Designing a minibinder for a bacterial DUF4178 domain-containing protein

The target is a DUF4178 domain-containing protein from bacteria.

Target sequence: MKVMAMALWDLFKNNNHTEDFDPIRDLTLAKLRPGYLVDYDAQTWRVKSYCRYDFGEGYTSEEWELDSGSETRYLEHAHEEGEPQWSWSRRLPLGEIDGNLRQYIIQHDDPPDELTWDNQIYYLDESGPGYMYENGQGPAQEFIYWEFITEINESVLTIEQWGEREFEAWLSVPVQEYEFTSILPGEGGTAE

Starting binder: DEELLEELEETLEELEEALEEAEEQSDENGGDISEELVFRIQSLFRRIRKLLKATRNVPEEIRERFSEAEKEQRPLLQRWFKARQARRQ

A model of the two together, with the target as the first chain:
């Protein structure tokens, strides 16, 4: 039996009163921490970092940086959305998306309403402010984002501005929580 | 659904009023807008996007007003960001 029975759990709580007891059940994807391991896409990934985003009015998300040894990807969990709650992202070099995008945004204070990447047209869907909290705490860092989607809405291309000339680009696709398996605390990465 | 369309129009009116207030704050404060108003505007945009996905027969007028609101927001947001960046210096 892999899970603690409910009656045993109640007994454990009532008879154990020390602050150090924290009975562990199955780890969930949302509980990833730096140093943890998870399997996805036929690779084992190690969690390298964590941040939290605040988009106002209760709309938040969490993001984990994952490293497989050969690739870096980002897992994001958006809270209380009607869209897919989990997404899988990678960085795009800004120069691979229309060749003068950085200068265009600096000059116009806005990207074009359409971008082309990998022979796909991405249409501007949403733009807004965001606050990022490194490690989920500390001072916020403001940024602006623009999200672009394909006509069939199968991937999201995001441009973020972090300073007057500081831009990042991302490509994101939806994923399902069940695709991530074998979550383990990493003993070589962190003191957890 | 008629209830969804009514909520959509009401929310759009709230957004248009909030954008007008944001323009006034921006003009008075060198581009800066209160954090509360910035996030309220974004919340209204998200709510309208949800309503647009849920509502089947949205009148073209409503789509045009929303598109105009989106165009209005972008320069406001940029002025806000620049004002906030300048304060961090």

Every structure and binding effect described here is a computational prediction, not a measurement.

1. Q: Tell me whether G30P, S43G and I48A together affect binding to the target. A: They seem to: predicted binding improves, and this candidate becomes the reference, the design that later replacements build on. Binder positions 30, in a loop, and 48, in helix 2, make no lasting target contact before or after. Also in helix 2, Ser43 rests against target Glu57, which Gly43 only grazes. These contacts do not explain the gain, and no single replacement can take the credit.

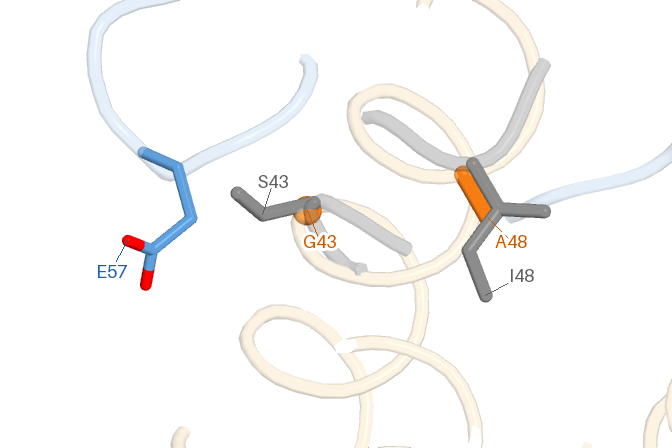
S43G and I48A with target Glu57, showing old side chains in gray, new ones in orange and target residues in blue. These views use one predicted model apiece and draw its polar contacts as dashes; the discussion ignores those that don't recur across predictions.

2. Q: Does F39Y impair binding? A: No; predicted binding is left intact, and the reference stands. In binder helix 2, Phe39 lies against target Phe55, Gly56, Pro129, Gly130 and Tyr131. Tyrosine keeps these contacts and adds a hydrogen bond to the target's Gly130 backbone. The shared aromatic ring probably matters more than the hydroxyl.

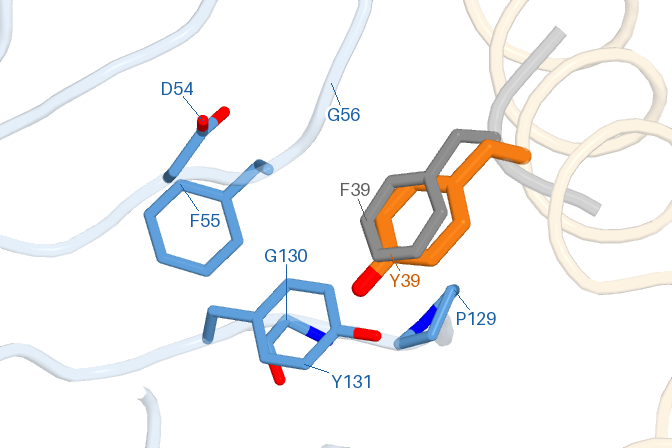
F39Y with target Phe55, Gly56, Pro129, Gly130 and Tyr131.

3. Q: True or false: the candidate with R46A, F81Q and R88F binds less tightly than the reference. A: True, it is predicted to bind far less tightly. In the reference, Arg46 of binder helix 2 hydrogen-bonds to the target's Phe55 backbone and touches its Tyr59. In binder helix 3, Phe81 covers target Glu142 to Ile144 and Gln161 to Gly163, while Arg88 forms a salt bridge with target Glu142. The candidate cannot be placed reliably on the target, so the cost of each replacement is unknown.

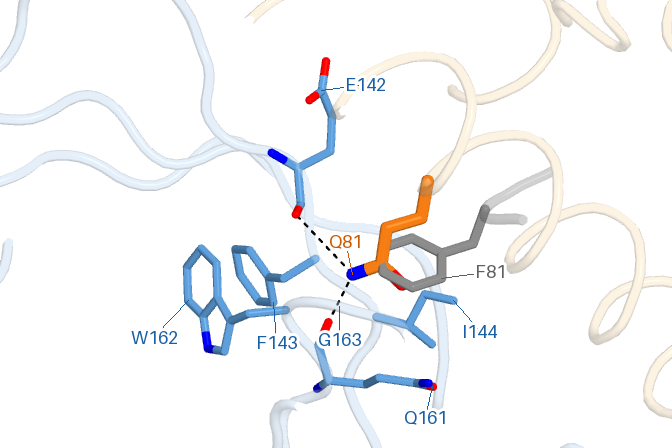
F81Q with target Glu142 to Ile144 and Gln161 to Gly163.

4. Q: Tell me whether Q42E, R46M and F81R together affect binding. A: They seem to: predicted binding weakens sharply, and the model finds no dependable arrangement. In binder helix 2, Gln42 normally hydrogen-bonds to target Glu126 and Tyr145. A glutamate there might repel that acidic partner, methionine lacks the polar tip of binder Arg46, and arginine brings charge where binder Phe81 offered a nonpolar ring. Any of these could contribute.

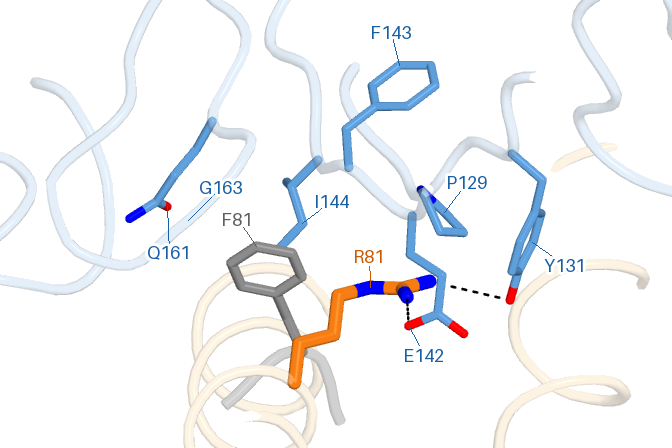
F81R with target Pro129, Tyr131, Glu142, Phe143, Ile144, Gln161 and Gly163.

5. Q: Does F81V alone impair binding? A: Yes, predicted binding is severely impaired. Binder Val81 still meets target Glu142, Phe143 and Ile144 and picks up Pro129, but loses target Gln161, Trp162 and Gly163. Valine is nonpolar too, so the likely problem is that it is too short to span both stretches of target strand.

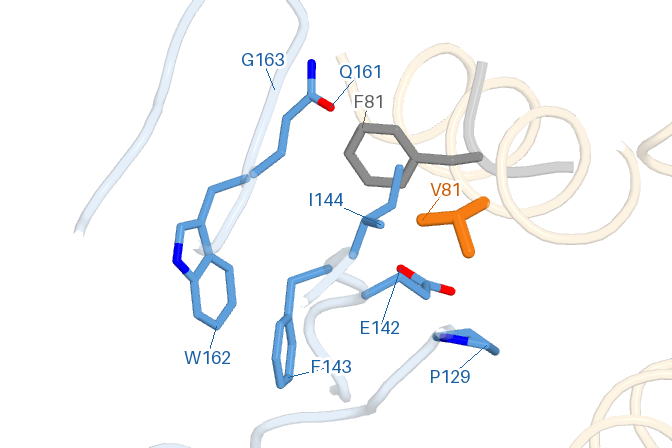
F81V with target Pro129, Glu142 to Ile144 and Gln161 to Gly163.

6. Q: True or false: the F39N candidate binds less tightly than the reference. A: True, its predicted binding is weaker. Binder Asn39 touches target Gly56 and hydrogen-bonds to target Tyr131, but gives up the ring's contacts with target Phe55, Pro129 and Gly130. A small amide apparently cannot substitute for a broad, flat surface here.

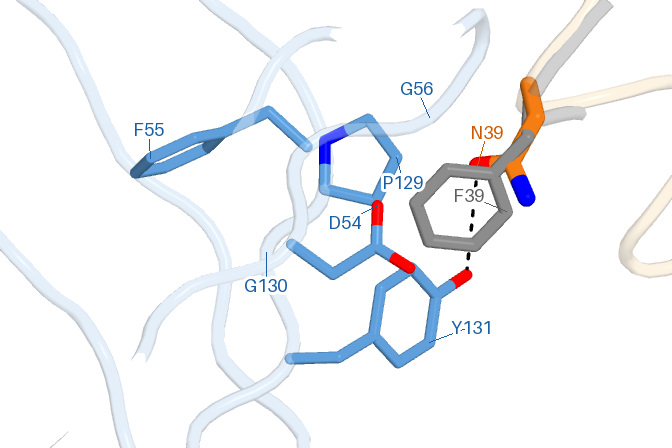
F39N with target Phe55, Gly56, Pro129, Gly130 and Tyr131.

7. Q: Tell me whether R74M, L77I and F81L together affect binding. A: They don't appear to in the prediction, and the reference stays. All sit in binder helix 3. Met74 loses arginine's salt bridges to target Asp110 and Asp113 but reaches target Trp146. Ile77 keeps target Gly128 and Pro129 and adds Ile144. Leu81 loses target Phe143 and Trp162 yet, unlike valine, still reaches Gln161 and Gly163. The new nonpolar contacts may offset the losses.

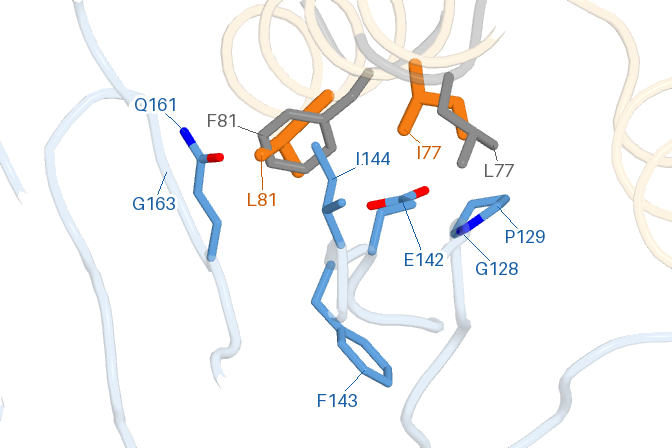
F81L and L77I with target Gly128, Pro129, Glu142 to Ile144, Gln161 and Gly163.

8. Q: Does Q42N impair binding? A: No, it improves predicted binding, and this candidate becomes the reference. Like glutamine, binder Asn42 touches target Pro129 and hydrogen-bonds to target Tyr145. It trades the bond to target Glu126 for one to the target's Phe55 backbone. That link to another strand may seat helix 2 better. Binder Trp80 also gains contact with target Tyr131 and Glu142.

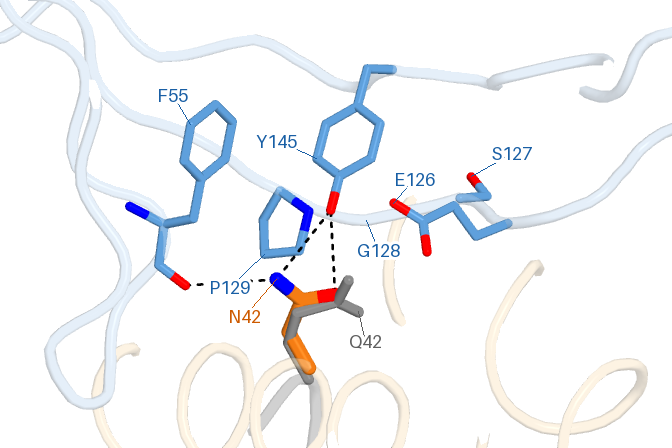
Q42N with target Phe55, Glu126, Pro129 and Tyr145.

9. Q: True or false: the candidate with E70Q, Q78N and F81L binds less tightly than the reference. A: True, the model expects weaker binding. In binder helix 3, position 70 only brushes target Asp125 either way. Gln78 hydrogen-bonds to the backbone of target Asp109, and Asn78 bonds to its side chain instead. Leu81 loses target Phe143, Trp162 and Gly163. That smaller footprint is a plausible cause, though the replacement is not isolated.

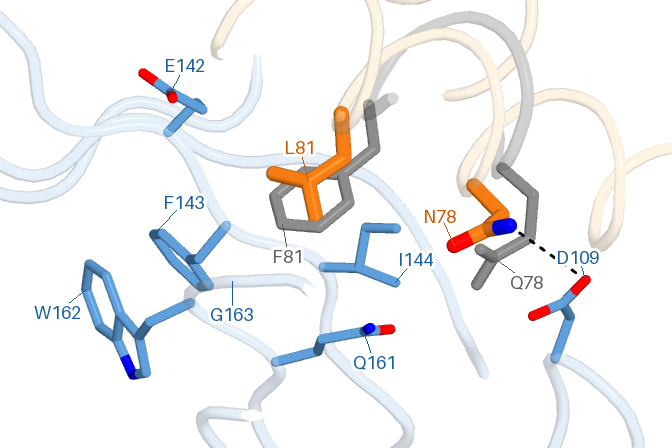
F81L and Q78N with target Asp109, Glu142 to Ile144 and Gln161 to Gly163.

10. Q: Tell me whether Q78N alone affects binding. A: It doesn't appear to; predicted binding is similar, and the reference keeps Gln78. Binder Asn78 stays against target Asp109 without the hydrogen bond, which therefore seems dispensable. The previous loss more likely involves F81L, E70Q or the combination.

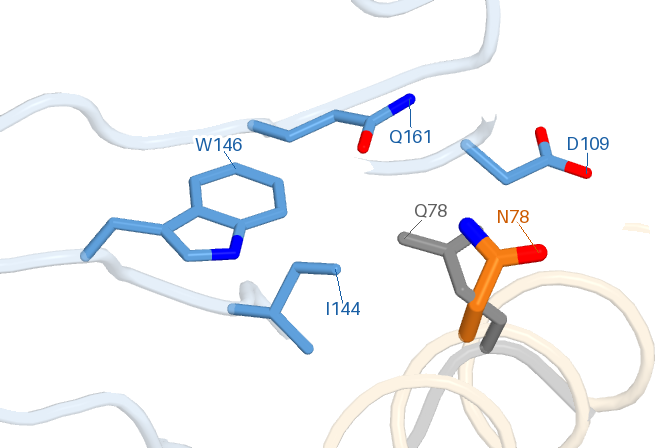
Q78N with target Asp109, Ile144, Trp146 and Gln161.

11. Q: Does R49A impair binding? A: Yes, predicted binding is impaired. Arg49, in binder helix 2, leans on target Glu126, whereas alanine makes no stable contact. A long, positive side chain probably suits this acidic stretch of the target.

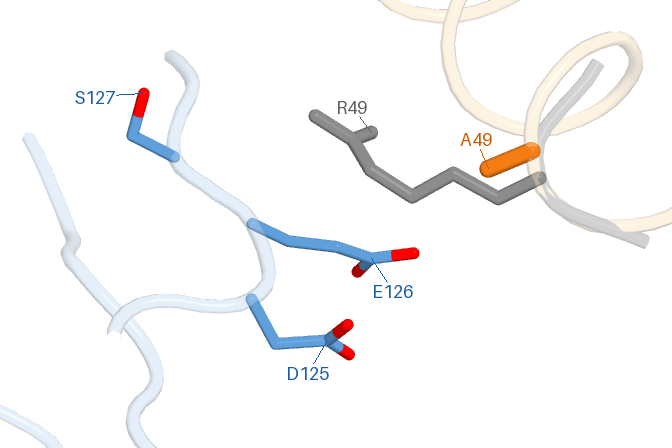
R49A with target Asp125, Glu126 and Ser127.

12. Q: True or false: the candidate with F45L, Q73S and Q78N binds less tightly than the reference. A: True, it is modelled as the weaker binder. Position 45, in binder helix 2, has no persistent target contact with either residue, and binder Asn78 here keeps the bond to the target's Asp109 backbone. In helix 3, Ser73 loses glutamine's hydrogen bond to the target's Ser127 backbone. That lost bond could be responsible, as could altered packing within the binder from F45L.

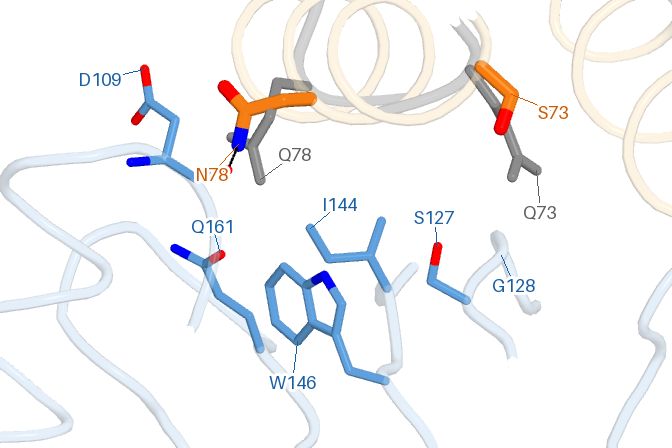
Q78N and Q73S with target Asp109, Ser127 and Gly128.

13. Q: Tell me whether E36A affects binding. A: It doesn't appear to; predicted binding holds, and the reference is unchanged. Neither glutamate nor alanine at this position in binder helix 2 engages the target consistently, which probably explains the tolerance.

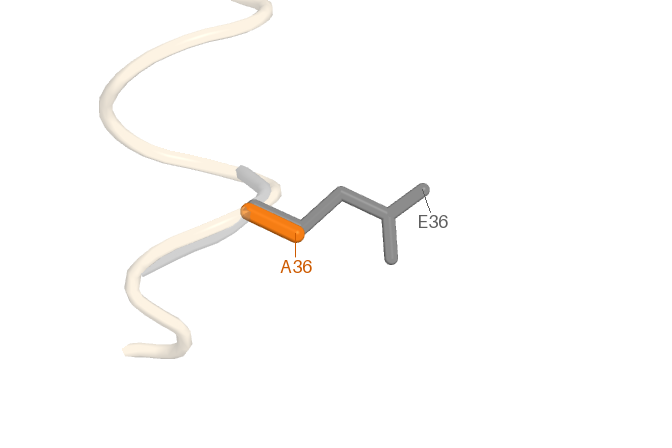
E36A, with no target residue near enough to draw.

14. Q: Does combining F39A, R40H and R74K impair binding? A: Yes, predicted binding is greatly impaired. Binder Ala39 merely skims target Gly56 and Glu57, abandoning the surface phenylalanine covered. Next door, His40 hydrogen-bonds to target Glu57, which Arg40 rested against, and binder Lys74 preserves the salt bridge to target Asp110. Given the F39N result, the missing ring is the leading suspect.

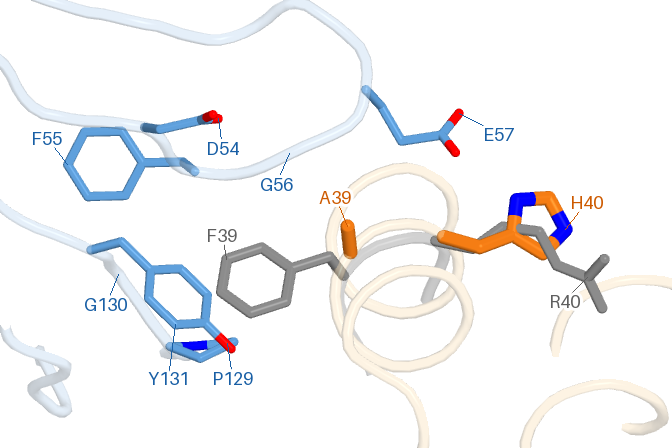
F39A and R40H with target Phe55, Gly56, Glu57, Pro129 and Tyr131.

15. Q: True or false: the R88H candidate binds less tightly than the reference. A: False; predicted binding is roughly equal, and Arg88 stays. At the end of binder helix 3, histidine exchanges the salt bridge with target Glu142 for a hydrogen bond. A polar partner seems sufficient here.

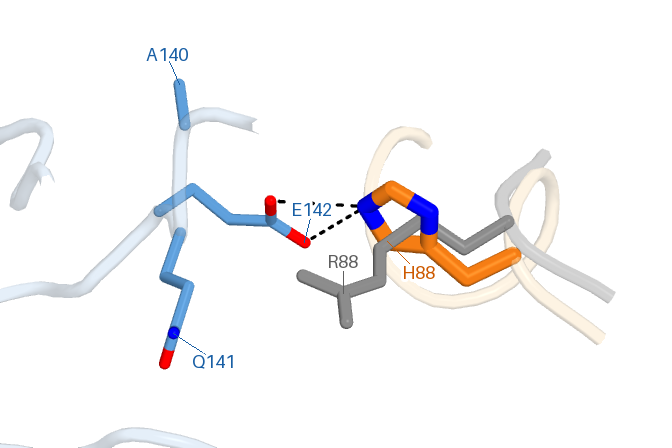
R88H with target Ala140, Gln141 and Glu142.

16. Q: Tell me whether Q85N affects binding. A: It doesn't appear to in the model, so the reference keeps Gln85. Both amides hydrogen-bond from binder helix 3 to target Glu142. Asparagine adds backbone-mediated bonds with target Glu142 and Trp162, yet these bring no evident benefit.

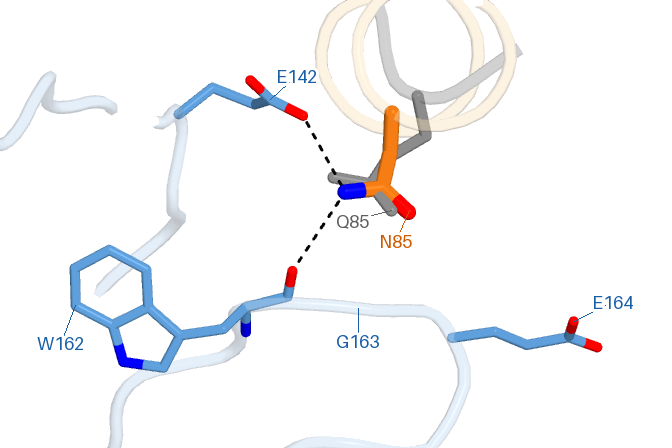
Q85N with target Glu142, Trp162, Gly163 and Glu164.

17. Q: Does combining N42H, R74K and R84N impair binding? A: No; predicted binding is preserved, and the reference stands. Binder His42 loses the bond to the target's Phe55 backbone but presses against that residue, Glu126, Gly128 and Pro129, and still hydrogen-bonds to target Tyr145. Binder Lys74 retains the salt bridge to target Asp110. In helix 3, Asn84 swaps arginine's salt bridge with target Glu142 for a hydrogen bond to target Tyr131. Gains and losses may balance.

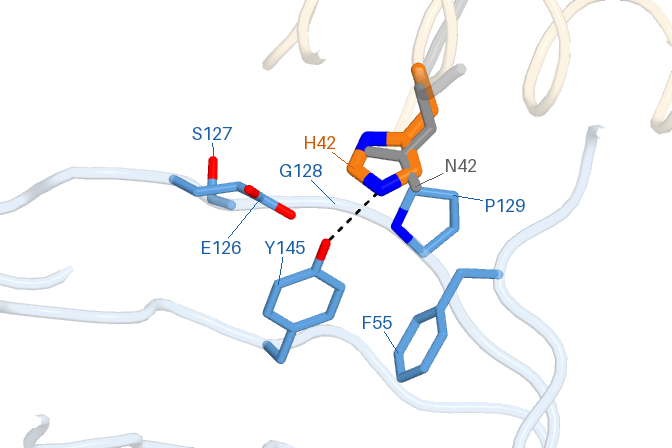
N42H with target Phe55, Glu126, Gly128, Pro129 and Tyr145.

18. Q: True or false: the E35L candidate binds less tightly than the reference. A: True, it is predicted to bind less tightly. Glu35, in binder helix 2, both touches and hydrogen-bonds to target Tyr131. Leucine keeps only the touch, and binder Trp80 loses contact with target Tyr131 and Glu142. The tyrosine seems to favor a hydrogen-bond acceptor here.

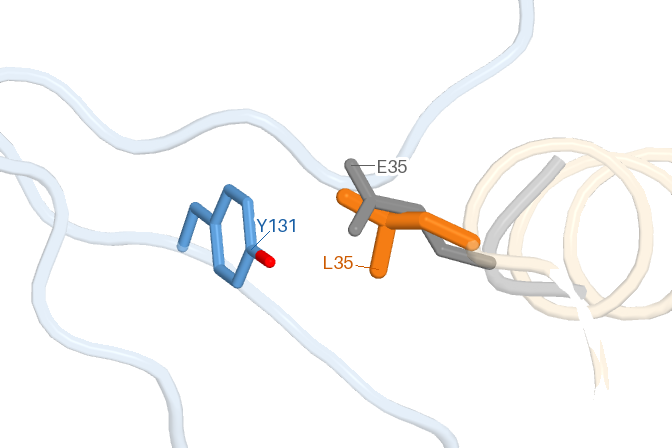
E35L with target Tyr131.

The best design is candidate 8, which carries G30P, Q42N, S43G and I48A and is predicted to bind far better than the starting binder.

Final binder: DEELLEELEETLEELEEALEEAEEQSDENPGDISEELVFRINGLFRRARKLLKATRNVPEEIRERFSEAEKEQRPLLQRWFKARQARRQ

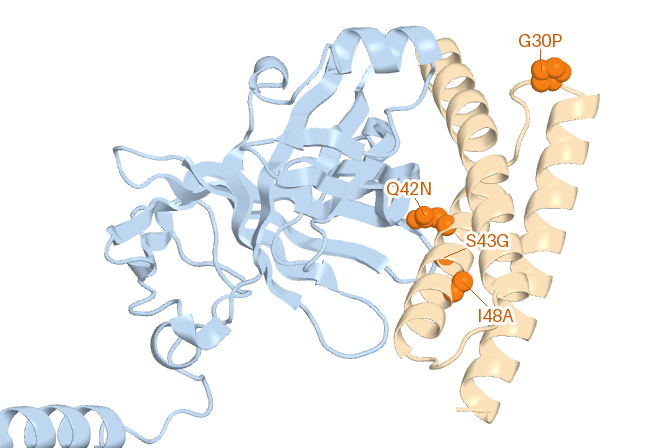
The final complex, with the target pale blue, the binder pale orange and side chains that differ from the start as orange spheres.

The predictions favor a binder that lays two aromatic anchors across the target's strands. Binder position 39 needs a ring, phenylalanine or tyrosine, over target Phe55, Gly56 and Pro129 to Tyr131. Position 81 does best with phenylalanine spanning target Glu142 to Ile144 and Gln161 to Gly163; leucine holds up in only one of its two combinations.

Around these anchors, the predictions favor binder Asn42 linking target Phe55 and Tyr145, Glu35 bonding to target Tyr131, and Arg49 beside target Glu126. Binder Arg46 and Gln73 are prudent to keep, although neither is tested alone. Binder positions 36, 78, 85 and 88 tolerate the single replacements tried, and 74 and 84 tolerate change in some combinations. The predictions argue against shrinking either anchor to a small side chain, stripping the polar group from position 35 or 49, and assuming that an added hydrogen bond makes up for lost packing.